The target was a zinc-ribbon domain-containing protein from Thiotrichales, possibly a single domain of it: MQATSSSIKLAMPPCRSCNTERSNEQARFCSNCGASLETRSTYEEIINKDISVLSLTKDRISSIKNNSKIRNIKDILHDLSHKELRSIPQVGEYWAKRIFNLAEEYIS

The starting binder was a nanobody: EVQLVESGGGLVQAGGSLRLSCAASGSISTILFMGWYRQAPGKQRVVVASISLGGRTAYSNSVKGRFTISRDNAKNTVYLQMNSLKPEDTAVYYCWLFDLDLEDYWGQGTQVTVSS

Backbone model:
């Protein structure tokens, strides 16, 4: 669609501390100020953490795993409508939102 | 297949206000972060503000107290309220997002010009 094609892809964003451009896409530290740069591999590791890292009881975690395909943080964050979470026994609207918020907080 | 539609740029006198908005559409995964960068002529692109899925914000020092970022997750839209504008804020402002598939997307930019 010609009229809606407004996005472009640019190189990785500059350092969030001093705004220096990255020396390359894999740079782990800013070349100017030395601050750590977040990378795709860092976020890949975070979103693939098992849901056991969340502040939930063992029973709740087992119930989620036994009654859904949810295994890691990424699986929760894909469930924007909370439909999969709400299908789990003892998980209604309140707990679906609570579990989703725990995953949101974990990646922040 | 992701489209970013920016609006709200323009010409304004110093001390004035503008509100930028950017709506993301298309086949979008969950958006983890949205934000605004800017690039003045002859200068490198720099971060202005960012906001996480949960609403945590970050601002460059040059805009703290004057600019406010917010997002509407239901509309996949990010806003930048720019108050007390200065000639130094003159730049092309780019909308940015980072999604759960670990992809960055950028708008084409909107010009903001602050006259003295």
């Amino acid at each position: 669609m010609q009229a809606t094609s407004s996005s472009i892809k640019l190189a990785m964003p500059p350092c969030r501390s001093c705004n220096t451009e990255r020396s390359n896409e894999q740079a782990r530290f800013c070349s100017n100020c030395g601050a750590s740069l977040e990378t795709r591999s860092t976020y890949e590791e975070i979103i693939n953490k098992d849901i056991s890292v969340l502040s939930l009881t063992k029973d709740r975690i087992s119930s989620i795993k036994n009654n859904s395909k949810i295994r890691n943080i990424k699986d929760i964050l894909h469930d924007l409508s909370h439909k999969e979470l709400r299908s789990i026994p003892q998980v209604g609207e309140y707990w679906a939102k609570r579990i989703f918020n725990l995953a949101e907080e974990y990646i922040s | 297949e992701v489209q970013l539609v920016e609006s709200g740029g323009g010409l304004v006198q110093a001390g004035g206000s503008l509100r930028l908005s950017c709506a993301a559409s298309g086949s979008i995964s969950t958006i983890l972060f949205m934000g605004w960068y800017r690039q003045a002529p002859g200068k490198q692109r720099v971060v202005v503000a960012s906001i996480s899925l949960g609403g945590r914000t970050a601002y460059s020092n040059s805009v703290k107290g004057r600019f406010t970022i917010s997002r509407d997750n239901a509309k996949n839209t990010v806003y930048l309220q720019m108050n007390s504008l200065k000639p130094e804020d003159t730049a092309v402002y780019y909308c940015w997002l980072f999604d759960l598939d670990l992809e960055d997307y950028w708008g084409q930019g909107t010009q903001v010009t602050v006259s003295s």

The site combined a helical surface, including target Arg40, Tyr43, Ile47, Leu77 and Ile107, with loops around target Pro13 and Asn19. The nanobody's three binding loops (CDRs) met the helices, while its framework met the target's loops. All structures and outcomes here were predicted, not measured. Numbering is sequential along each chain, and residues belong to the binder unless marked as the target's.

Trial 1 combined Thr30Ala, Leu32Arg and Leu100Thr. In CDR1, Thr30 had hydrogen-bonded to the backbone of target Leu77 and rested on target Leu80, while Leu32 lay against target Ile107. In CDR3, Leu100 had contacted target Ile47, Lys74, Leu77 and His78. The predicted effect was strongly negative. No reliable binding mode emerged, perhaps because nonpolar contact was sacrificed.

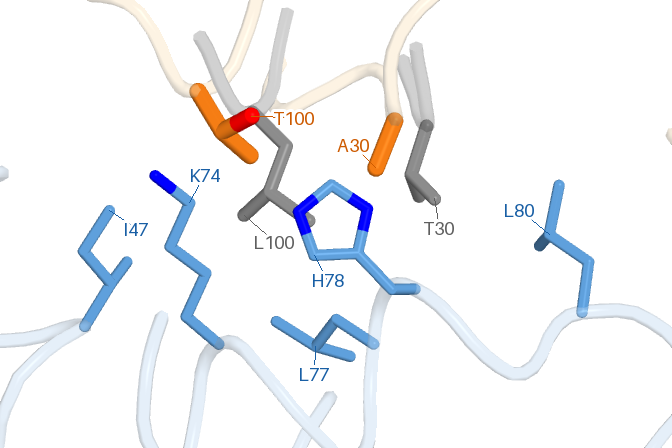
Leu100Thr and Thr30Ala near target Ile47, Leu77 and Leu80, with old side chains gray, new ones orange and target residues blue. The close-ups each come from a single predicted structure, whose polar contacts are dashed; a bond that most other predictions lack is treated as absent in the text.

Trial 2 paired Ser52Ala in CDR2, where serine grazed target Ser108, with Phe98Ser in CDR3, where the ring met target Tyr43. Their predicted effect was negative. The binder shifted, Ser98 only brushed target Arg40, and Leu102 lost target Ile47. Serine was probably too small and polar to replace the ring.

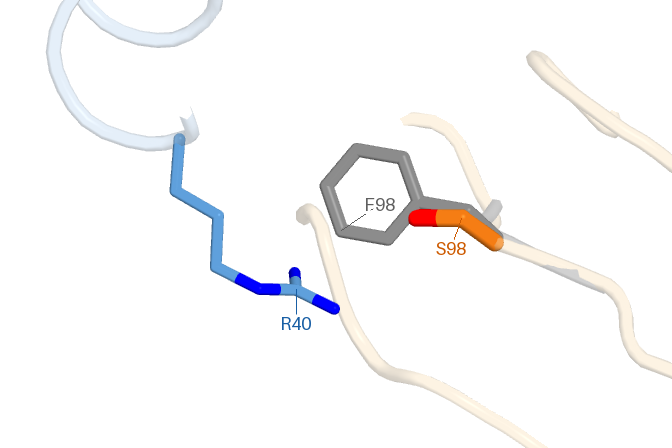
Phe98Ser beside target Arg40.

Trial 3 introduced Ser52Gly, Gly54Arg and Leu102Phe. The first two positions had only skimmed the target, but Leu102 in CDR3 lay against target Arg40, Tyr43, Glu44 and Ile47, with a backbone hydrogen bond to that arginine. A strongly negative effect was predicted. The binder could not be placed confidently, and a rigid ring may have suited this pocket poorly.

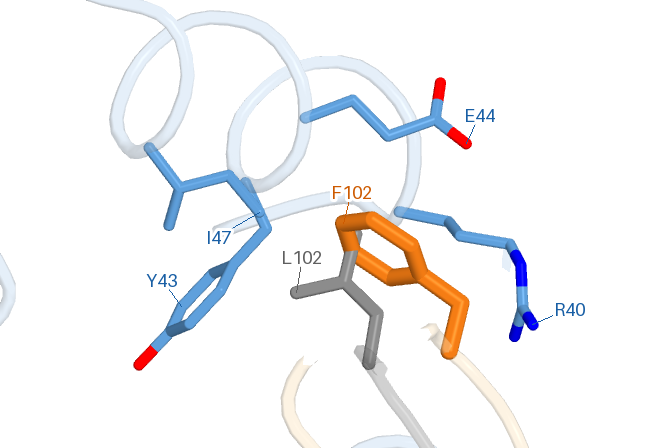
Leu102Phe among target Arg40, Tyr43, Glu44 and Ile47.

Trial 4 made Thr30Ser, Leu32Phe and Ser52Gly, at positions adjoining target Leu80, Ile107 and Ser108, respectively. The prediction was sharply negative, leaving the complex uncertain. Both CDR1 mutations preserved chemical character, suggesting that shape mattered, although the glycine could also have been responsible.

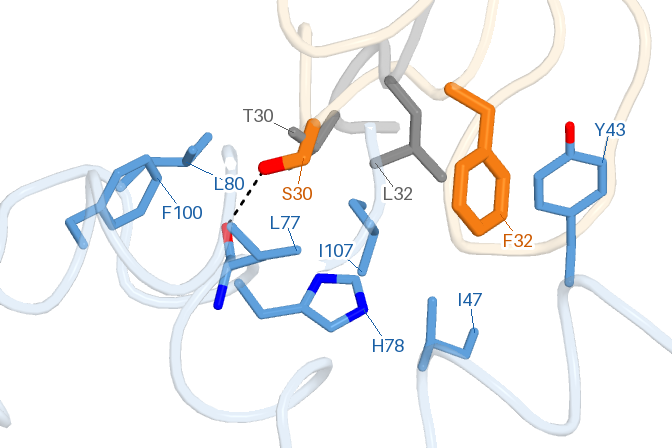
Thr30Ser and Leu32Phe near target Leu77, Leu80 and Ile107.

In trial 5, Leu32Asp and Leu102Met replaced the leucines against target Ile107 and Tyr43, and Tyr105Val changed a CDR3 residue with no stable contact. The predicted effect was again strongly negative, with no dependable docking. A charge against isoleucine was one plausible cost.

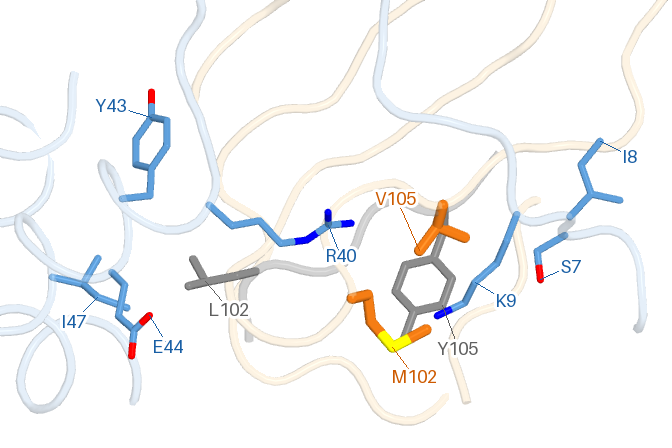
Leu102Met and Tyr105Val with target Lys9, Arg40, Tyr43 and Ile47.

Trial 6 applied Leu100Arg, Leu102Met and Asp104Arg to CDR3, altering both leucines around target Ile47 and an aspartate salt-bridged to target Arg40. The set had a large negative predicted effect and yielded no trustworthy structure. The new arginines may have been repelled by target Lys74 and Arg40.

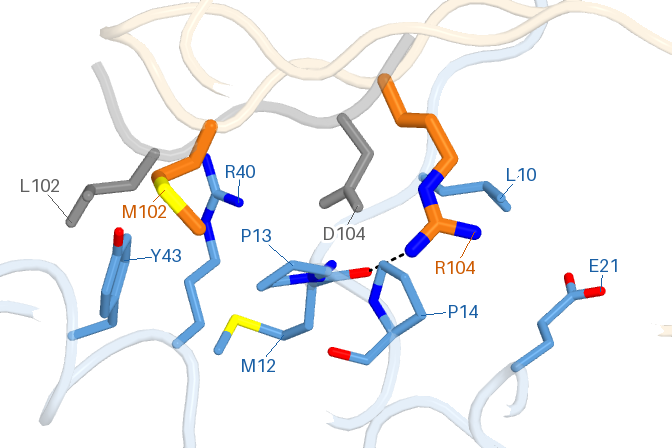
Leu102Met and Asp104Arg near target Met12, Arg40 and Tyr43.

Trial 7 joined Ser29His, at a CDR1 position just reaching target His78, with Leu100Asn, in the pocket lined by target Ile47 and Leu77. The predicted effect was markedly negative, and the binder's position was unresolved. Asparagine approaches leucine in size, so its polarity was a likely problem.

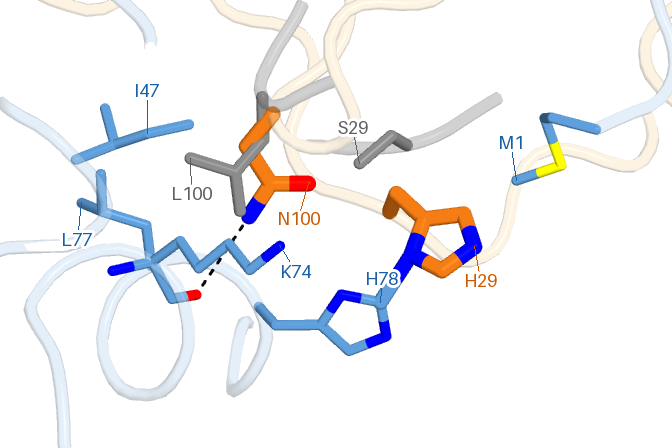
Leu100Asn and Ser29His near target Ile47, Leu77 and His78.

Trial 8 comprised Ser52Gly, Phe98Lys and Asp99Asn. Of the old residues, only Phe98 made substantial contact, with target Tyr43. The prediction turned strongly negative. No credible complex formed, possibly because lysine put a charge where a nonpolar ring had been.

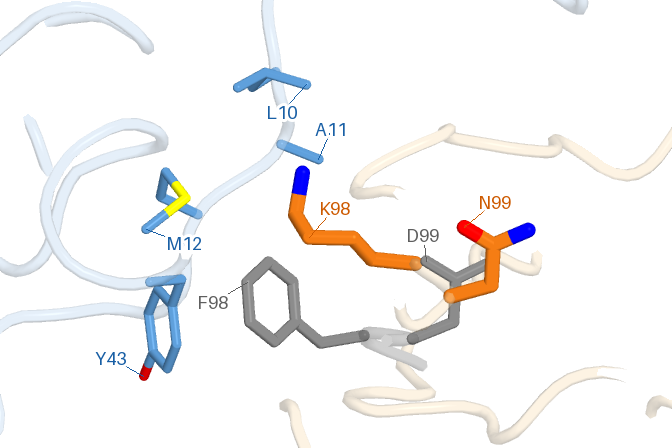
Phe98Lys and Asp99Asn near target Met12 and Tyr43.

Trial 9 tested Leu32Val, Leu53Arg and Asp104Gln. The old residues had engaged target Ile107, target Phe100 and Glu104, and target Arg40, respectively. Together the mutations had a strongly negative predicted effect. Without a reliable structure the cause was unclear, though both leucine replacements could have weakened hydrophobic packing.

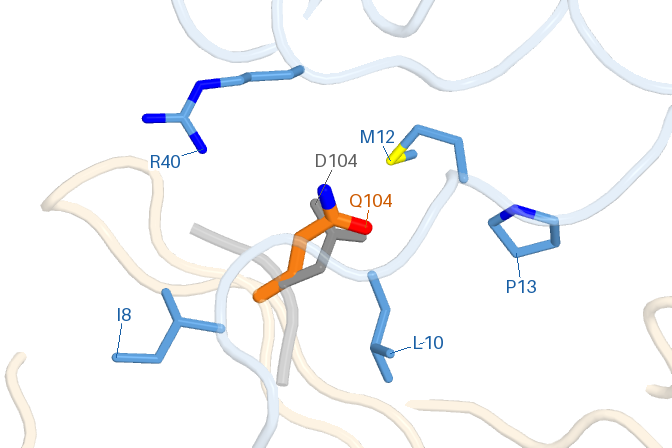
Asp104Gln near target Met12, Pro13 and Arg40.

Trial 10 coupled Ser50Glu, at a CDR2 position lacking stable contact, with Asp104Tyr, which removed the salt bridge to target Arg40. The predicted effect was positive, making this the best design so far. Glu50 formed a salt bridge with target Arg16, while Tyr104 lay on target Met12 and Pro13 and made a backbone-to-backbone hydrogen bond with target Leu10. Either mutation could have helped by gripping this target loop.

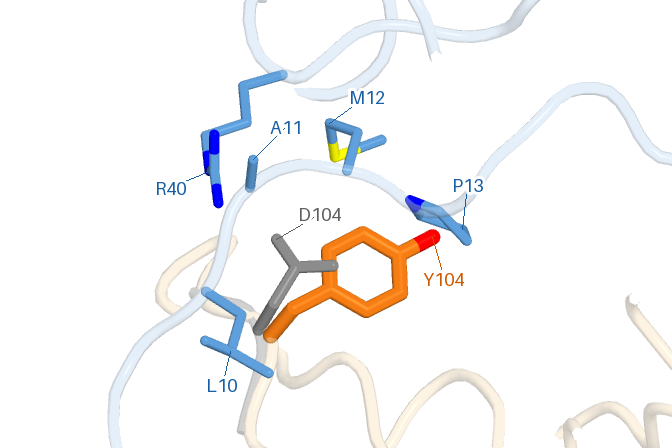
Asp104Tyr near target Leu10, Met12, Pro13 and Arg40.

Trial 11 added Glu50Lys, Leu53Ile and Asp101Tyr to that design. Glu50 had paired with target Arg16, Leu53 had met target Phe100 and Glu104, and Asp101 had grazed target Lys74. The effect was predicted to be negative. The binder moved, and Ile53 kept its partners, but Lys50 scarcely reached target Arg16. Replacing attraction with repulsion was the likeliest explanation.

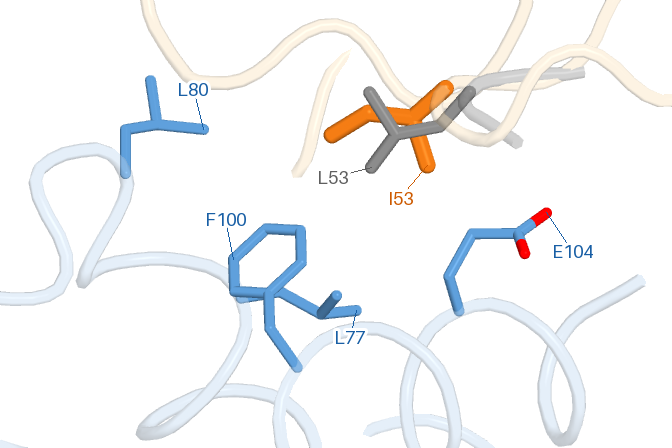
Leu53Ile near target Phe100 and Glu104.

Trial 12 brought in Ser52Arg, where serine skimmed target Glu104 and Ser108, and Phe98Asp, against target Tyr43. The predicted effect was heavily negative, with no convincing placement. As with serine and lysine, a polar residue at position 98 may have left the tyrosine poorly covered.

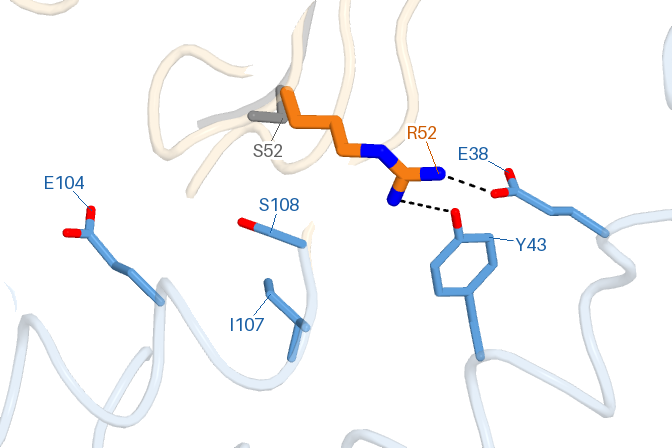
Ser52Arg near target Glu104, Ile107 and Ser108.

Trial 13 combined Ser52Asp, Leu53Val, Leu100Arg and Tyr104Asp. The first two positions bordered target Glu104, Leu100 met target Leu77, and Tyr104 covered target Met12 and Pro13. A large negative effect was predicted, and the arrangement remained uncertain. Charges in place of packing residues may have contributed.

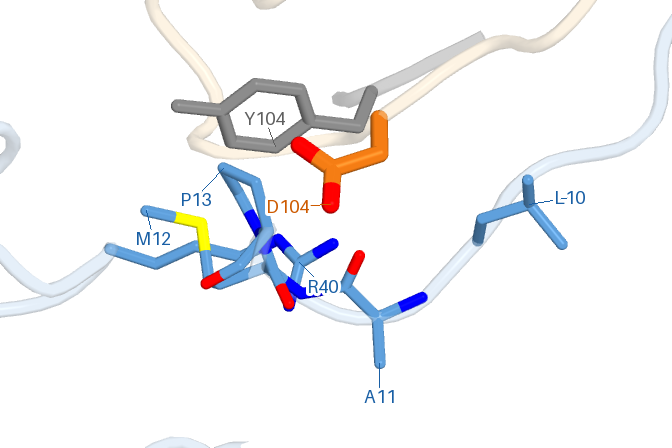
Tyr104Asp near target Met12, Pro13 and Arg40.

Trial 14 made Ser29Arg, at the edge of target His78, and Leu100Val, in the adjoining pocket. This pair's predicted effect was negative. Arg29 found no stable partner, and Val100 retained target Leu77 and His78 but lost target Ile47 and Lys74. Valine appeared too short to span the pocket.

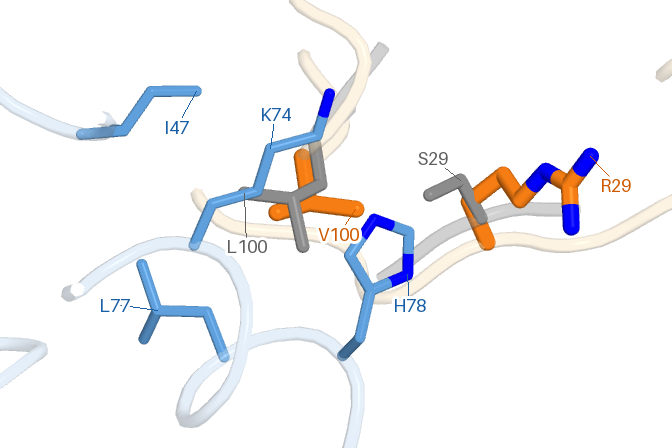
Leu100Val and Ser29Arg near target Ile47, Lys74, Leu77 and His78.

Trial 15 used Ser29Arg, Ser52Tyr and Ala58Gly. The serines had lightly touched target His78 and Ser108, respectively, and Ala58 in CDR2 had no lasting contact. The prediction was negative. Tyr52 hydrogen-bonded to target Arg16, and Leu53 exchanged target Phe100 for Ile107, but these contacts did not explain the decline.

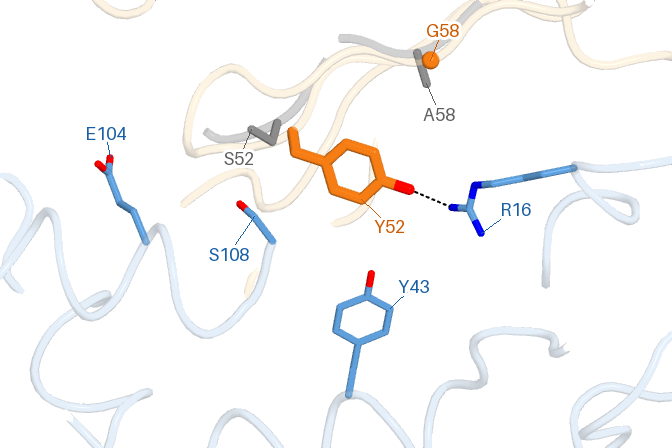
Ser52Tyr and Ala58Gly near target Arg16, Glu104 and Ser108.

Trial 16 introduced Glu50Ser and Tyr104Asp, at the contacts with target Arg16 and Met12, together with Gly54Ser near target Glu104 and Leu102Phe against target Ile47. The predicted effect was strongly negative. The binder shifted, the Arg16 salt bridge disappeared, and Phe102 lost target Ile47 and the hydrogen bond to target Arg40. Reversing trial 10 while disturbing this pocket probably loosened both regions.

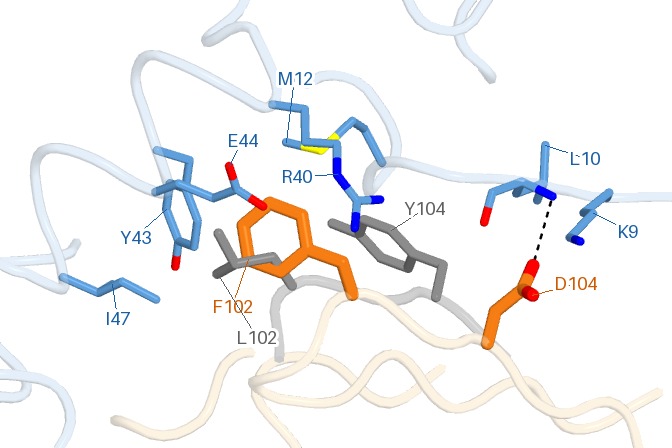
Leu102Phe and Tyr104Asp near target Met12, Arg40, Tyr43 and Ile47.

Trial 17 applied Phe33Arg in CDR1, Gly54Asn and Phe98Ile. Both phenylalanines had rested on target Tyr43, and Gly54 had brushed target Glu104. A positive effect was predicted, and the variant became the best design so far. In a shifted complex, Arg33 formed a salt bridge with target Glu38 and a hydrogen bond with target Tyr43, despite nearby positive charges on target Arg16 and Arg22. Asn54 hydrogen-bonded to target Ser108, and Ile98 kept the contact with target Tyr43. The added polar bonds may have helped, with isoleucine preserving nonpolar packing.

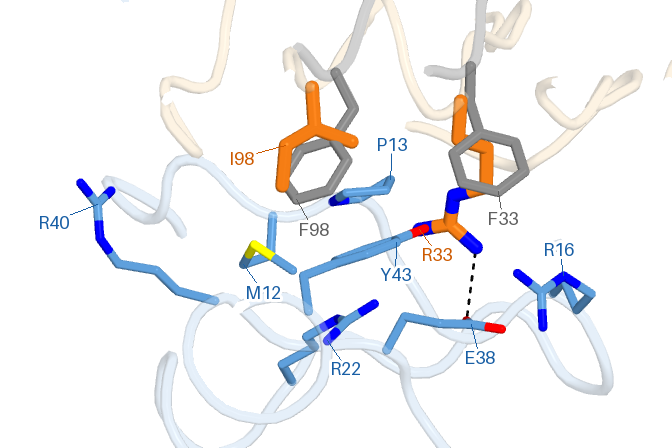
Phe33Arg and Phe98Ile near target Arg16, Glu38 and Tyr43.

Trial 18 added Thr30Val, Ser52Asn, Tyr104Ser and Tyr105Leu to that variant. Thr30 had contacted target Leu77 and Leu80, Ser52 had grazed target Ser108, Tyr104 had engaged target Ala11, Met12 and Arg40, and Tyr105 had no stable partner. The predicted effect was positive, and the mutations were kept. Val30 gave up the hydrogen bond but retained target Leu80, Asn52 settled against target Ser108, and residues 104 and 105 made little or no contact. Meanwhile Ile98 reached target Met12 and framework Trp106 hydrogen-bonded to the backbone of target Leu10, so the smaller Ser104 may have let that loop approach.

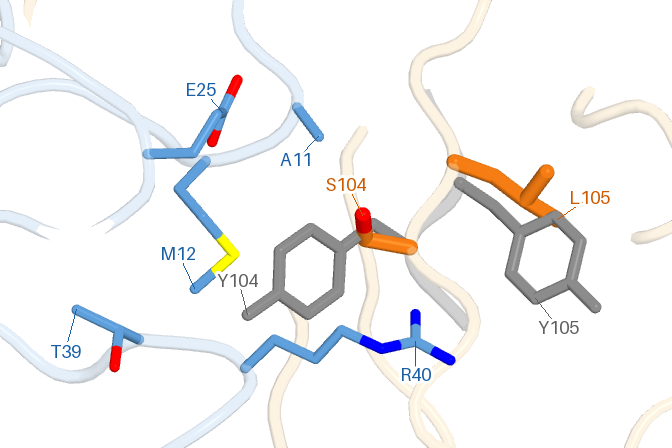
Tyr104Ser and Tyr105Leu near target Ala11, Met12 and Arg40.

This design was the best overall, with a confidently modelled interface and a large predicted improvement over the start: EVQLVESGGGLVQAGGSLRLSCAASGSISVILRMGWYRQAPGKQRVVVAEINLNGRTAYSNSVKGRFTISRDNAKNTVYLQMNSLKPEDTAVYYCWLIDLDLESLWGQGTQVTVSS

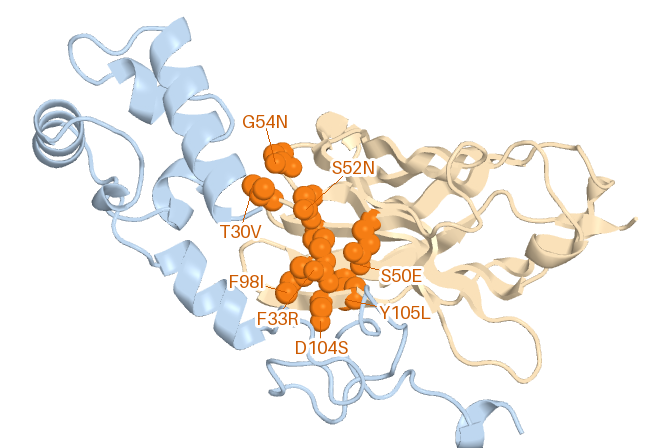
The final complex, with the target pale blue, the binder pale orange and side chains that differ from the start as orange spheres.

Because mutations always came in groups, individual preferences were inferences. The predictions favored a nonpolar core on the target helices: Leu100 and Leu102 around target Ile47, Leu32 and Leu53 against target Ile107, and a hydrophobic residue such as Ile98 on target Tyr43. Around this core they favored complementary charges, with Glu50 facing target Arg16, Arg33 facing target Glu38 and the original Arg56 facing target Glu105, plus asparagines at 52 and 54 beside target Ser108. Tyr37, Trp96 and Trp106 supplied aromatic surface for target Pro13, while position 104 needed neither its salt bridge nor a ring. The predictions argued against replacing the core leucines, even conservatively, against polar or charged residues at 98, and against a positive charge at 50.